The target is proline dehydrogenase from Streptomyces.

Target sequence: MDSGLAALLGAAVGSATTLGAAIVNGRAQARSQHAQWSRQHRRDAYAGYLSALHDRDIAMDAVLDALRSGEPDLTDIDEKIRRFITLAREVHRAGEVVILEGPAALAEVAERVTHASSDLSYVMRRMAENAHAGDTARKAEDSALAAERERVLYQAVKDFRLAARSTIGKTN

Starting minibinder sequence: MDEIMEEKLASMSAEELEKLVEDDELADEVFKKLKKENGFGEPDEREMLKFYRAVLDFAFRKNL

In silico complex, binder last:
């Protein structure tokens, strides 16, 4: 076998080894980029949800302050409720992204935030309806019930924040 | 009062805010002192809850 055939066989083996290393490195680099993209996408989802919750909860506080007033202004209450509803829709959209991103344990905490939000919103709606009717018979009872449901909501949001922080810390 | 609260929380380190998240009694003391220093009366339960939510938000901003 002359030296030209040996050189060709050597070049073919060397090229296959080099190509194999390039394929492995390319696959490893693609996996790393996907993992980083996935971590950033989760951070964006969690941050968006917490920001939406903050904005909605400010609007919720404004509604409750107005409903608890001894001199309720019905036009003011209605304006605050419309803003609260708009922000609650943003929370819903952000929460759907969180549920899809997971993990499942964090999605379960987000569902508890949804349930606590719904329970409080129901009381707020009844308080608004009674304010419009000039009916104060349930005002003290509903104010106390709203305070209790505010505490439940606070705890659910705190649980979500801590669980989200733990989830992000595991990946970094 | 809300502006005073926000200035106070914005001035706190992430570590200080996390302590308030973990200990509601400490958060109570901080807020009551802040109100007293600024000439306000004792916070009621709803004001305390608003403060707890603000602590969560500022802790989130500084840590995430």
């Amino acid at each position: 076998m002359d030296s030209g055939l040996a050189a060709l066989l050597g070049a073919a083996v060397g090229s296959a080894t080099t190509l194999g290393a390039a394929i492995v490195n390319g696959r490893a680099q693609a996996r790393s980029q996907h993992a980083q993209w996935s971590r950033q996408h989760r951070r964006d989802a969690y941050a968006g949800y917490l920001s939406a919750l903050h904005d909605r909860d400010i609007a919720m506080d404004a509604v409750l302050d107005a409903l608890r007033s001894g001199e309720p202004d019905l036009t003011d209450i209605d304006e605050k409720i419309r803003r609260f509803i708009t922000l609650a829709r943003e929370v819903h959209r952000a929460g759907e992204v969180v549920i899809l991103e997971g993990p499942a344990a964090l999605a379960e905490v987000a569902e508890r935030v949804t349930h606590a939000s719904s329970d409080l919103s129901y009381v707020m709606r009844r308080m608004a309806e009674n304010a419009h009717a000039g009916d104060t018979a349930r005002k003290a009872e509903d104010s106390a019930l709203a305070a209790e449901r505010e505490r439940v909501l606070y705890q659910a949001v705190k649980d979500f924040r801590l669980a989200a922080r733990s989830t992000i810390g595991k990946t970094n | 009062m809300d502006e005073i609260m926000e200035e106070k929380l914005a001035s706190m380190s992430a570590e200080e805010l996390e302590k308030l998240v973990e200990d509601d009694e400490l958060a109570d003391e901080v807020f009551k002192k802040l109100k007293k220093e600024n000439g306000f009366g004792e916070p009621d339960e709803r004001e305390m809850l608003k403060f707890y939510r603000a602590v969560l938000d500022f802790a989130f901003r500084k840590n995430l």

Every structure and binding effect described here is predicted by computation, and none is a laboratory measurement.

Round 1 puts phenylalanine in place of Ala59, in the binder's fourth helix. The starting design is the incumbent, and it has no reliable placement on the target, so Ala59 has no known partners. Scored against the target, the variant shows a predicted loss in affinity. Its placement is also uncertain, which leaves no contacts to explain the result.

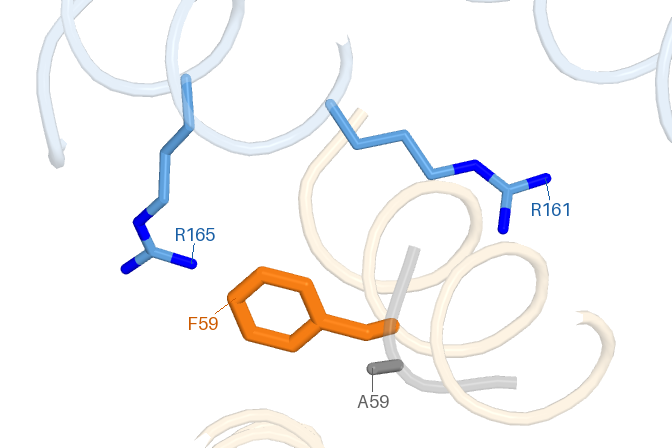
Phenylalanine in place of Ala59 near target Arg161 and Arg165, with the old side chain gray, the new one orange and target residues blue. Here and below, any dashes link polar atoms that lie close in one sampled model; the description keeps to bonds found in a majority of the models.

Round 2 tries arginine in place of Glu45 and tyrosine in place of Asn63, at opposite ends of that helix, neither with established contacts. For this pair, predicted binding to the target is lower. The binder still finds no settled pose, and the two swaps cannot be judged separately.

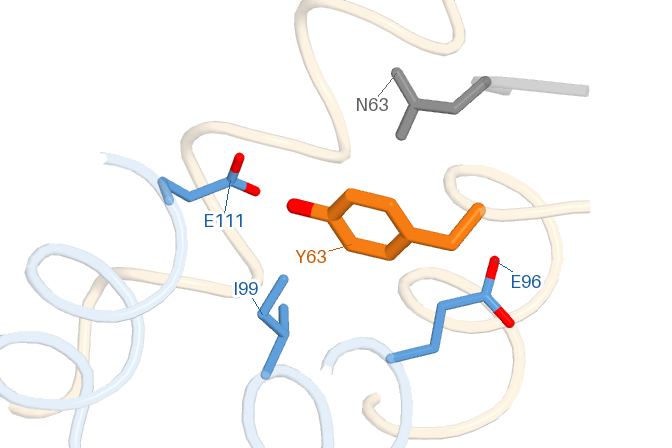
Tyrosine in place of Asn63, with the old binder laid onto the new pose, near target Glu96, Ile99 and Glu111.

Round 3 reverses a charge in the fourth helix, with glutamate in place of Lys50, whose partners are unknown. According to the structural model, the swap decreases binding. Glu50 cannot be confidently located on the target either, so the cause remains open.

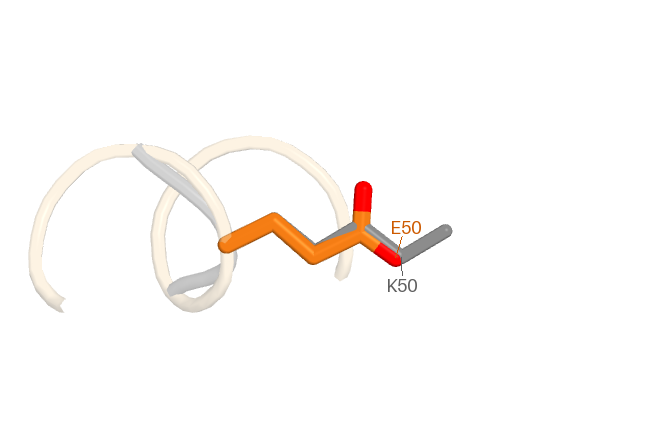
Glutamate in place of Lys50, with the old binder laid onto the new pose and no target residue close enough to draw.

Round 4 combines arginine in place of Glu45 with methionine in place of Tyr52, both in the fourth helix and without defined contacts. The variant comes out with a predicted loss in affinity. Methionine trades a ring for a flexible chain, but no dependable interface emerges to show whether that matters.

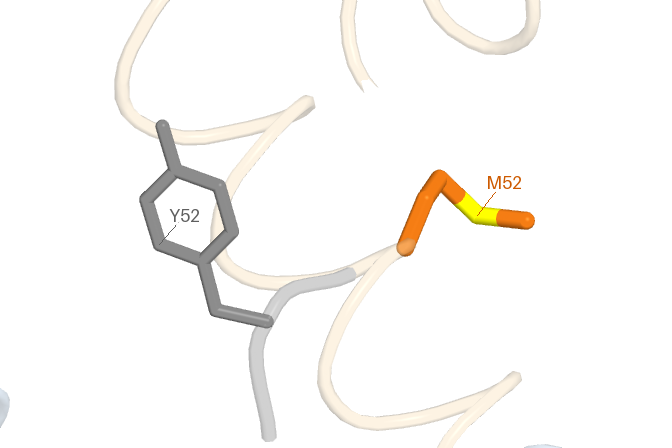
Methionine in place of Tyr52, with the old binder laid onto the new pose and no target residue within drawing range.

Round 5 puts alanine in place of Asp24, in the third helix, and phenylalanine in place of Leu56, in the fourth. Neither original residue has an assigned partner. For these swaps together, predicted binding is lower. Removing a charge and adding a ring leaves the docking unresolved.

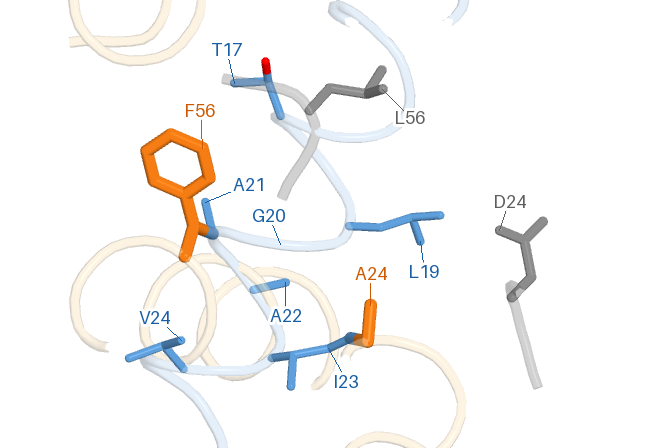
Alanine in place of Asp24 and phenylalanine in place of Leu56, with the old binder laid onto the new pose, near target Thr17, Leu19 and Ile23.

Round 6 tries proline in place of Leu49, another fourth-helix residue with no known contacts. According to the model, it decreases binding, and the pose stays uncertain. Proline lacks the backbone NH that helical hydrogen bonding uses, so it may disturb the helix.

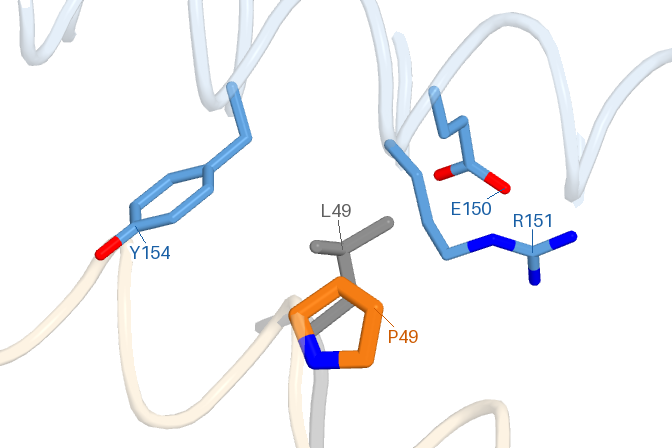
Proline in place of Leu49, near target Glu150, Arg151 and Tyr154.

Round 7 puts glutamate in place of Arg46, early in the fourth helix, where contacts are likewise undefined. Scored against the target, this charge reversal gives a predicted loss in affinity. Without a credible pose, no particular repulsion can be blamed.

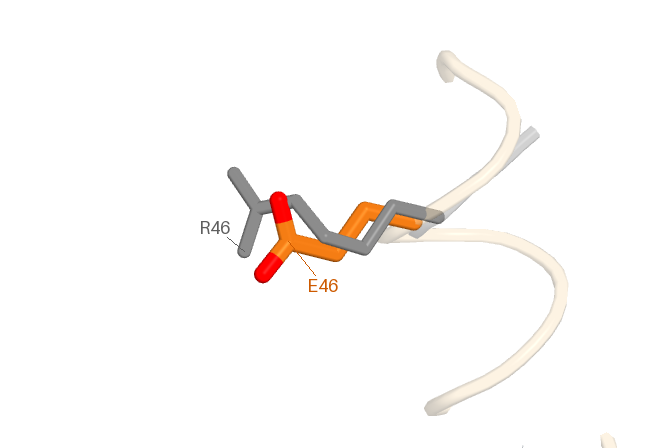
Glutamate in place of Arg46, with the old binder laid onto the new pose and no target residue near enough to show.

Round 8 puts arginine in place of both Glu45 and Leu49, about a helical turn apart and without known partners. For this more positive variant, predicted binding is lower, and its placement is unresolved. Arg45 has now appeared in three unfavorable pairs, but never alone, so its own effect is unknown.

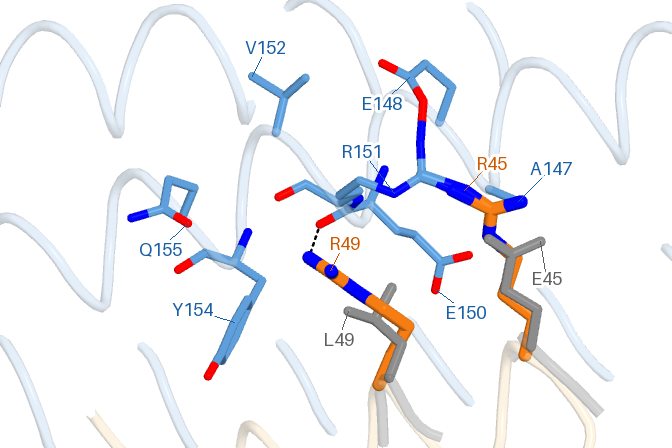
Arginines in place of Glu45 and Leu49, near target Glu148, Glu150, Arg151 and Tyr154.

Round 9 tries histidine in place of Lys50, still without assigned contacts. According to the model, this shorter, mostly neutral side chain decreases binding. Like glutamate, it removes the positive charge, which may matter, although neither variant docks reliably enough to confirm that.

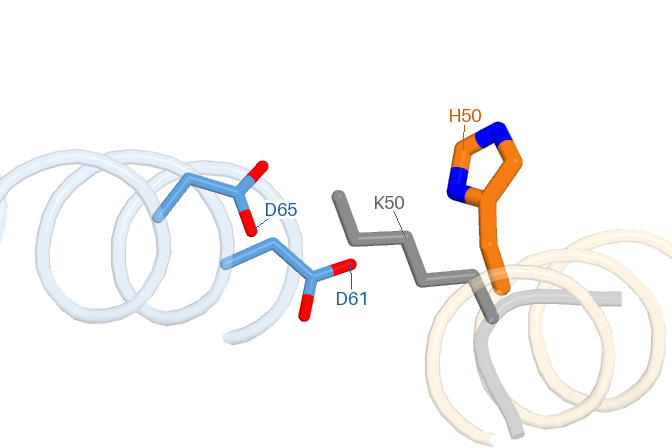
Histidine in place of Lys50, near target Asp61 and Asp65.

Round 10 puts tyrosine in place of Ala54, midway along the fourth helix, where no partner is known. Scored against the target, the variant shows a predicted gain in affinity and becomes the incumbent. The binder now has a credible pose, with Tyr54 resting against target His54 and Ile58. The ring probably reaches a surface that alanine is too short to cover, helping the helix settle in one place.

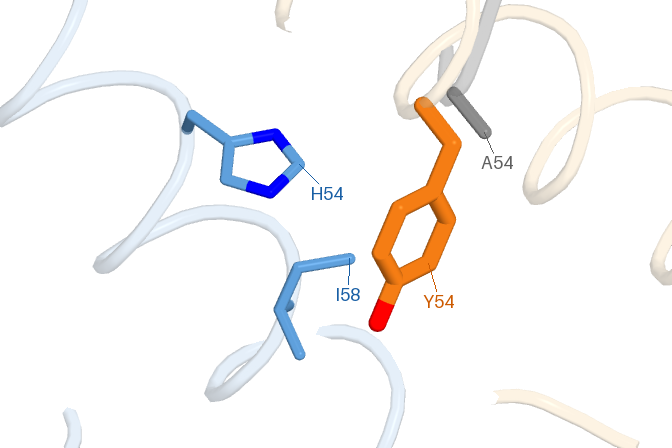
Tyrosine in place of Ala54, beside target His54 and Ile58.

Round 11 tries tyrosine in place of Ala59, whose backbone hydrogen-bonds to target Arg161 in the incumbent. For this swap, predicted binding is lower, and the pose becomes unreliable again. A backbone bond needs no large side chain, and a ring here may crowd the approach to Arg161. That would also fit the phenylalanine result in round 1.

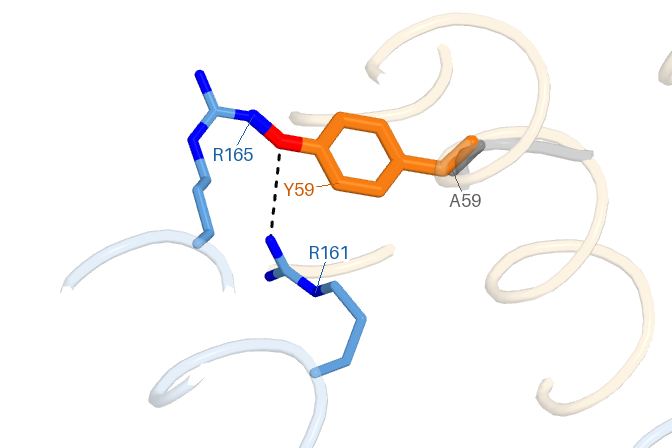
Tyrosine in place of Ala59, near target Arg161 and Arg165.

Round 12 pairs lysine in place of Tyr52 with tryptophan in place of Phe60, both in the fourth helix. Tyr52 lies against target Tyr154, and Phe60 against target Ala47 and Leu50. According to the model, the pair greatly increases binding, and both swaps join Tyr54 in the incumbent.

Lys52 keeps the contact with Tyr154. Trp60 keeps the partners of phenylalanine and adds target Tyr46, Arg161, Ala164 and Arg165, spanning two target helices. Elsewhere, binder Val21 meets target Arg161, the backbone of binder Glu22 hydrogen-bonds to target Lys158, and binder Asp24 hydrogen-bonds to target Tyr154. Binder Glu18 loses its contacts with target Arg161 and Arg165, and binder Arg53 its salt bridge to target Glu150. The broad indole ring plausibly fills the space between the helices better, but neither swap is tested alone, so the credit belongs to the pair.

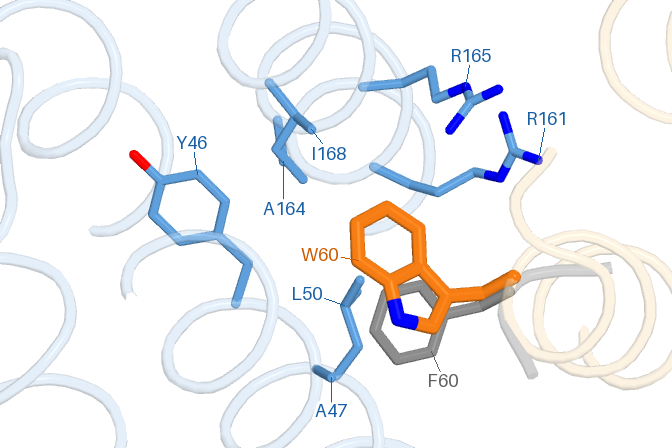
Tryptophan in place of Phe60, among target Tyr46, Ala47, Leu50, Arg161, Ala164, Arg165 and Ile168.

Round 13 puts tryptophan in place of Leu56, which nestles against target Tyr154 and Lys158 one turn before binder Trp60. Scored against the target, the variant shows a large predicted loss in affinity. Trp56 touches Lys158 and Arg161 but leaves Tyr154. Binder Arg46 gains a contact with target Glu150, while binder Val21 loses its hold on target Lys158 and Arg161, and Trp60 parts from target Tyr46. The ring seems too bulky for this spot and probably displaces neighboring contacts.

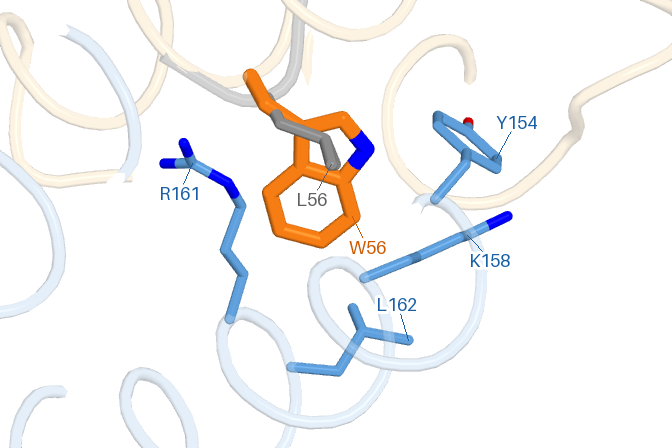
Tryptophan in place of Leu56, near target Tyr154, Lys158, Arg161 and Leu162.

Round 14 combines phenylalanine in place of Glu22, in the second helix, with leucine in place of Arg46. The Glu22 backbone hydrogen-bonds to target Lys158. Arg46 forms salt bridges with target Asp61, Asp65 and Glu150, while lying against the like-charged target Arg68. For this pair, predicted binding is much lower, and the binder loses its defined pose. Leucine cannot pair with that acidic cluster, a likely cost that agrees with the glutamate result in round 7, though Phe22 may also contribute.

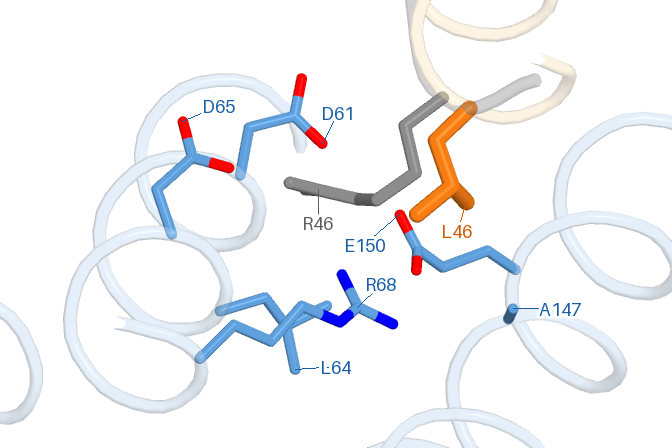
Leucine in place of Arg46, near target Asp61, Asp65, Arg68 and Glu150.

Round 15 tries valine in place of Ala59, which only grazes target Arg161 in the current incumbent. According to the model, the swap decreases binding. Val59 makes fuller contact with Arg161, but binder Val21 loses its contact with that arginine, binder Leu64 its backbone hydrogen bond to it, and binder Asn63 its hydrogen bond to target Arg43. Phenylalanine, tyrosine and valine have all fared worse than alanine, suggesting that there is little room here.

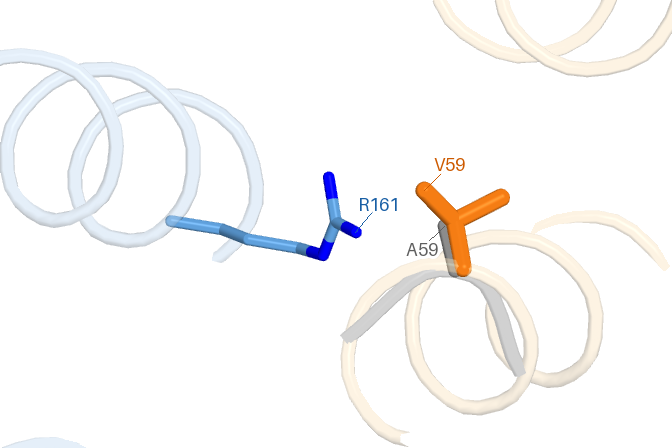
Valine in place of Ala59, beside target Arg161.

Round 16 puts tyrosine in place of Asp24 and phenylalanine in place of Leu56. Both original residues touch target Tyr154 and Lys158, with Asp24 hydrogen-bonding to the tyrosine and forming a salt bridge with the lysine. The variant comes out with a large predicted loss in affinity and no trustworthy pose. Losing the carboxylate and crowding the leucine's space are both plausible causes. Round 5 changes the same two positions, so it does not separate them.

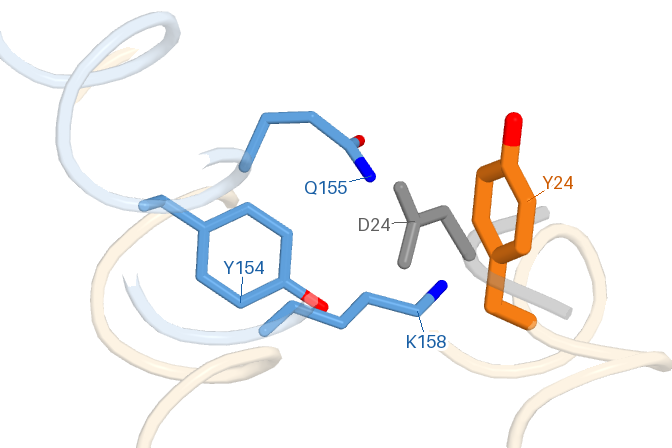
Tyrosine in place of Asp24, with the variant laid onto the earlier design's pose, near target Tyr154, Gln155 and Lys158.

Round 17 tries tyrosine in place of Arg53, a fourth-helix residue that lies along target Asp57 and forms a salt bridge with target Asp61. For this swap, predicted binding is much lower, and the placement is no longer dependable. Tyrosine offers size and a hydroxyl but no positive charge, which these aspartates probably require.

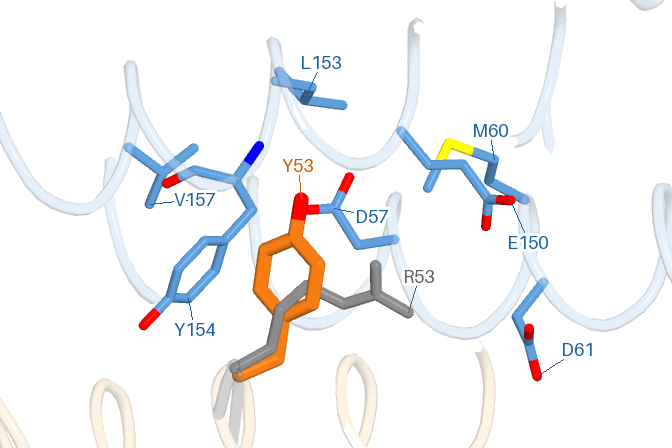
Tyrosine in place of Arg53, near target Asp57, Met60, Asp61, Glu150 and Tyr154.

Round 18 puts isoleucine in place of Arg53, the same neighbor of target Asp57 and Asp61. According to the model, it sharply decreases binding, again leaving the pose unresolved. An aromatic and a smaller aliphatic side chain both fall short, which points to arginine's charge and reach more than to any problem peculiar to a ring.

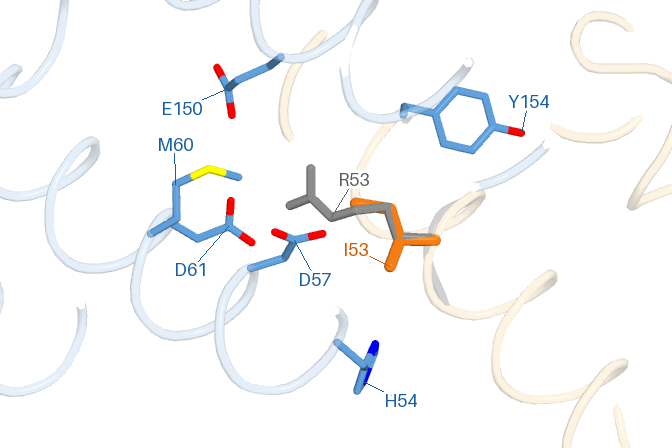
Isoleucine in place of Arg53, with the variant laid onto the earlier design's pose, near target Asp57, Asp61 and Glu150.

Round 19 tries isoleucine in place of the binder's Asp57, a fourth-helix residue that touches target His54. Scored against the target, the variant shows a predicted gain in affinity and becomes the incumbent. Ile57 keeps His54 and also reaches target Leu50. Binder Glu18 regains its salt bridge to target Arg161 and its contact with Arg165, and binder Val21 meets target Leu162. Binder Glu22 gives up its backbone bond to target Lys158, and binder Lys50 its contacts with target Asp61 and Asp65. A hydrocarbon side chain probably suits this partly nonpolar patch better than a carboxylate, which is costly to bury.

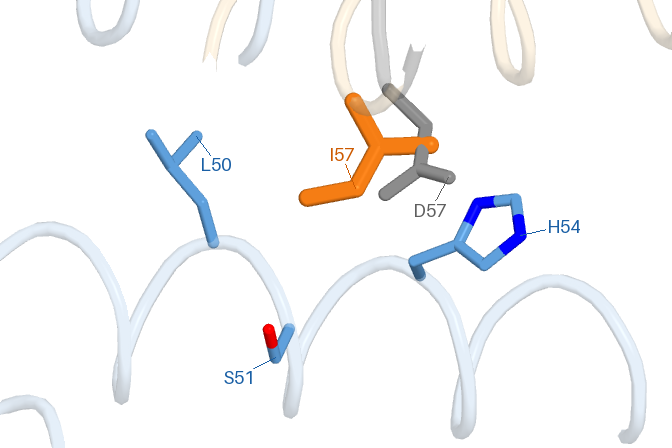
Isoleucine in place of binder Asp57, beside target Leu50, Ser51 and His54.

The best design overall carries Lys52, Tyr54, Ile57 and Trp60. It is predicted to bind far better than the starting design, with a confidently modelled interface.

Final sequence: MDEIMEEKLASMSAEELEKLVEDDELADEVFKKLKKENGFGEPDEREMLKFKRYVLIFAWRKNL

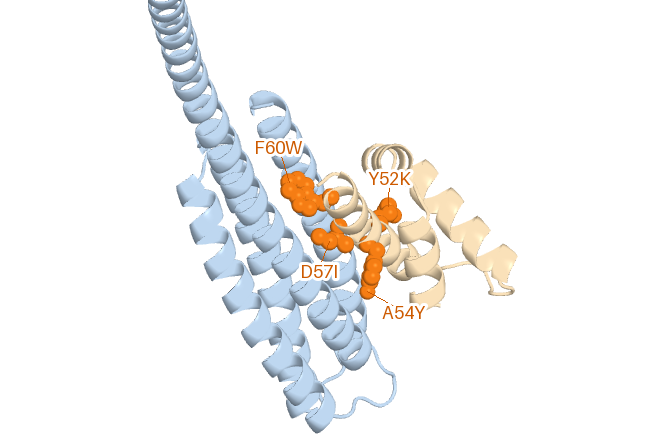
The whole final complex, with the target pale blue, the binder pale orange and the side chains that differ from the start as orange spheres.

The predictions favor a binder helix that lies along two target helices and matches their alternating nonpolar and charged patches. At the nonpolar end, they favor a broad aromatic at binder position 60, where tryptophan sits among target Tyr46, Ala47, Leu50, Arg161, Ala164, Arg165 and Ile168, although its gain is shared with Lys52 against target Tyr154. Single swaps support tyrosine at binder position 54, against target His54, and isoleucine at 57, against target Leu50 and His54.

The acidic patch appears to want long, positive side chains. The clearest case is binder Arg53 beside target Asp57 and Asp61, with less direct evidence for binder Arg46 reaching target Asp61, Asp65 and Glu150. Acidic binder residues meet the target's basic ones in the model: Glu18 with Arg161 and Arg165, Asp24 with Lys158, and Glu45 with Arg151. None of those is tested alone.

Between these patches, the predictions favor modest size: leucine at binder position 56, against target Tyr154, Val157 and Lys158, and alanine at 59, whose backbone bonds to target Arg161. They disfavor rings at 56, anything tried that is larger than alanine at 59, proline at 49, and loss of the positive charge at 53 or, probably, 46.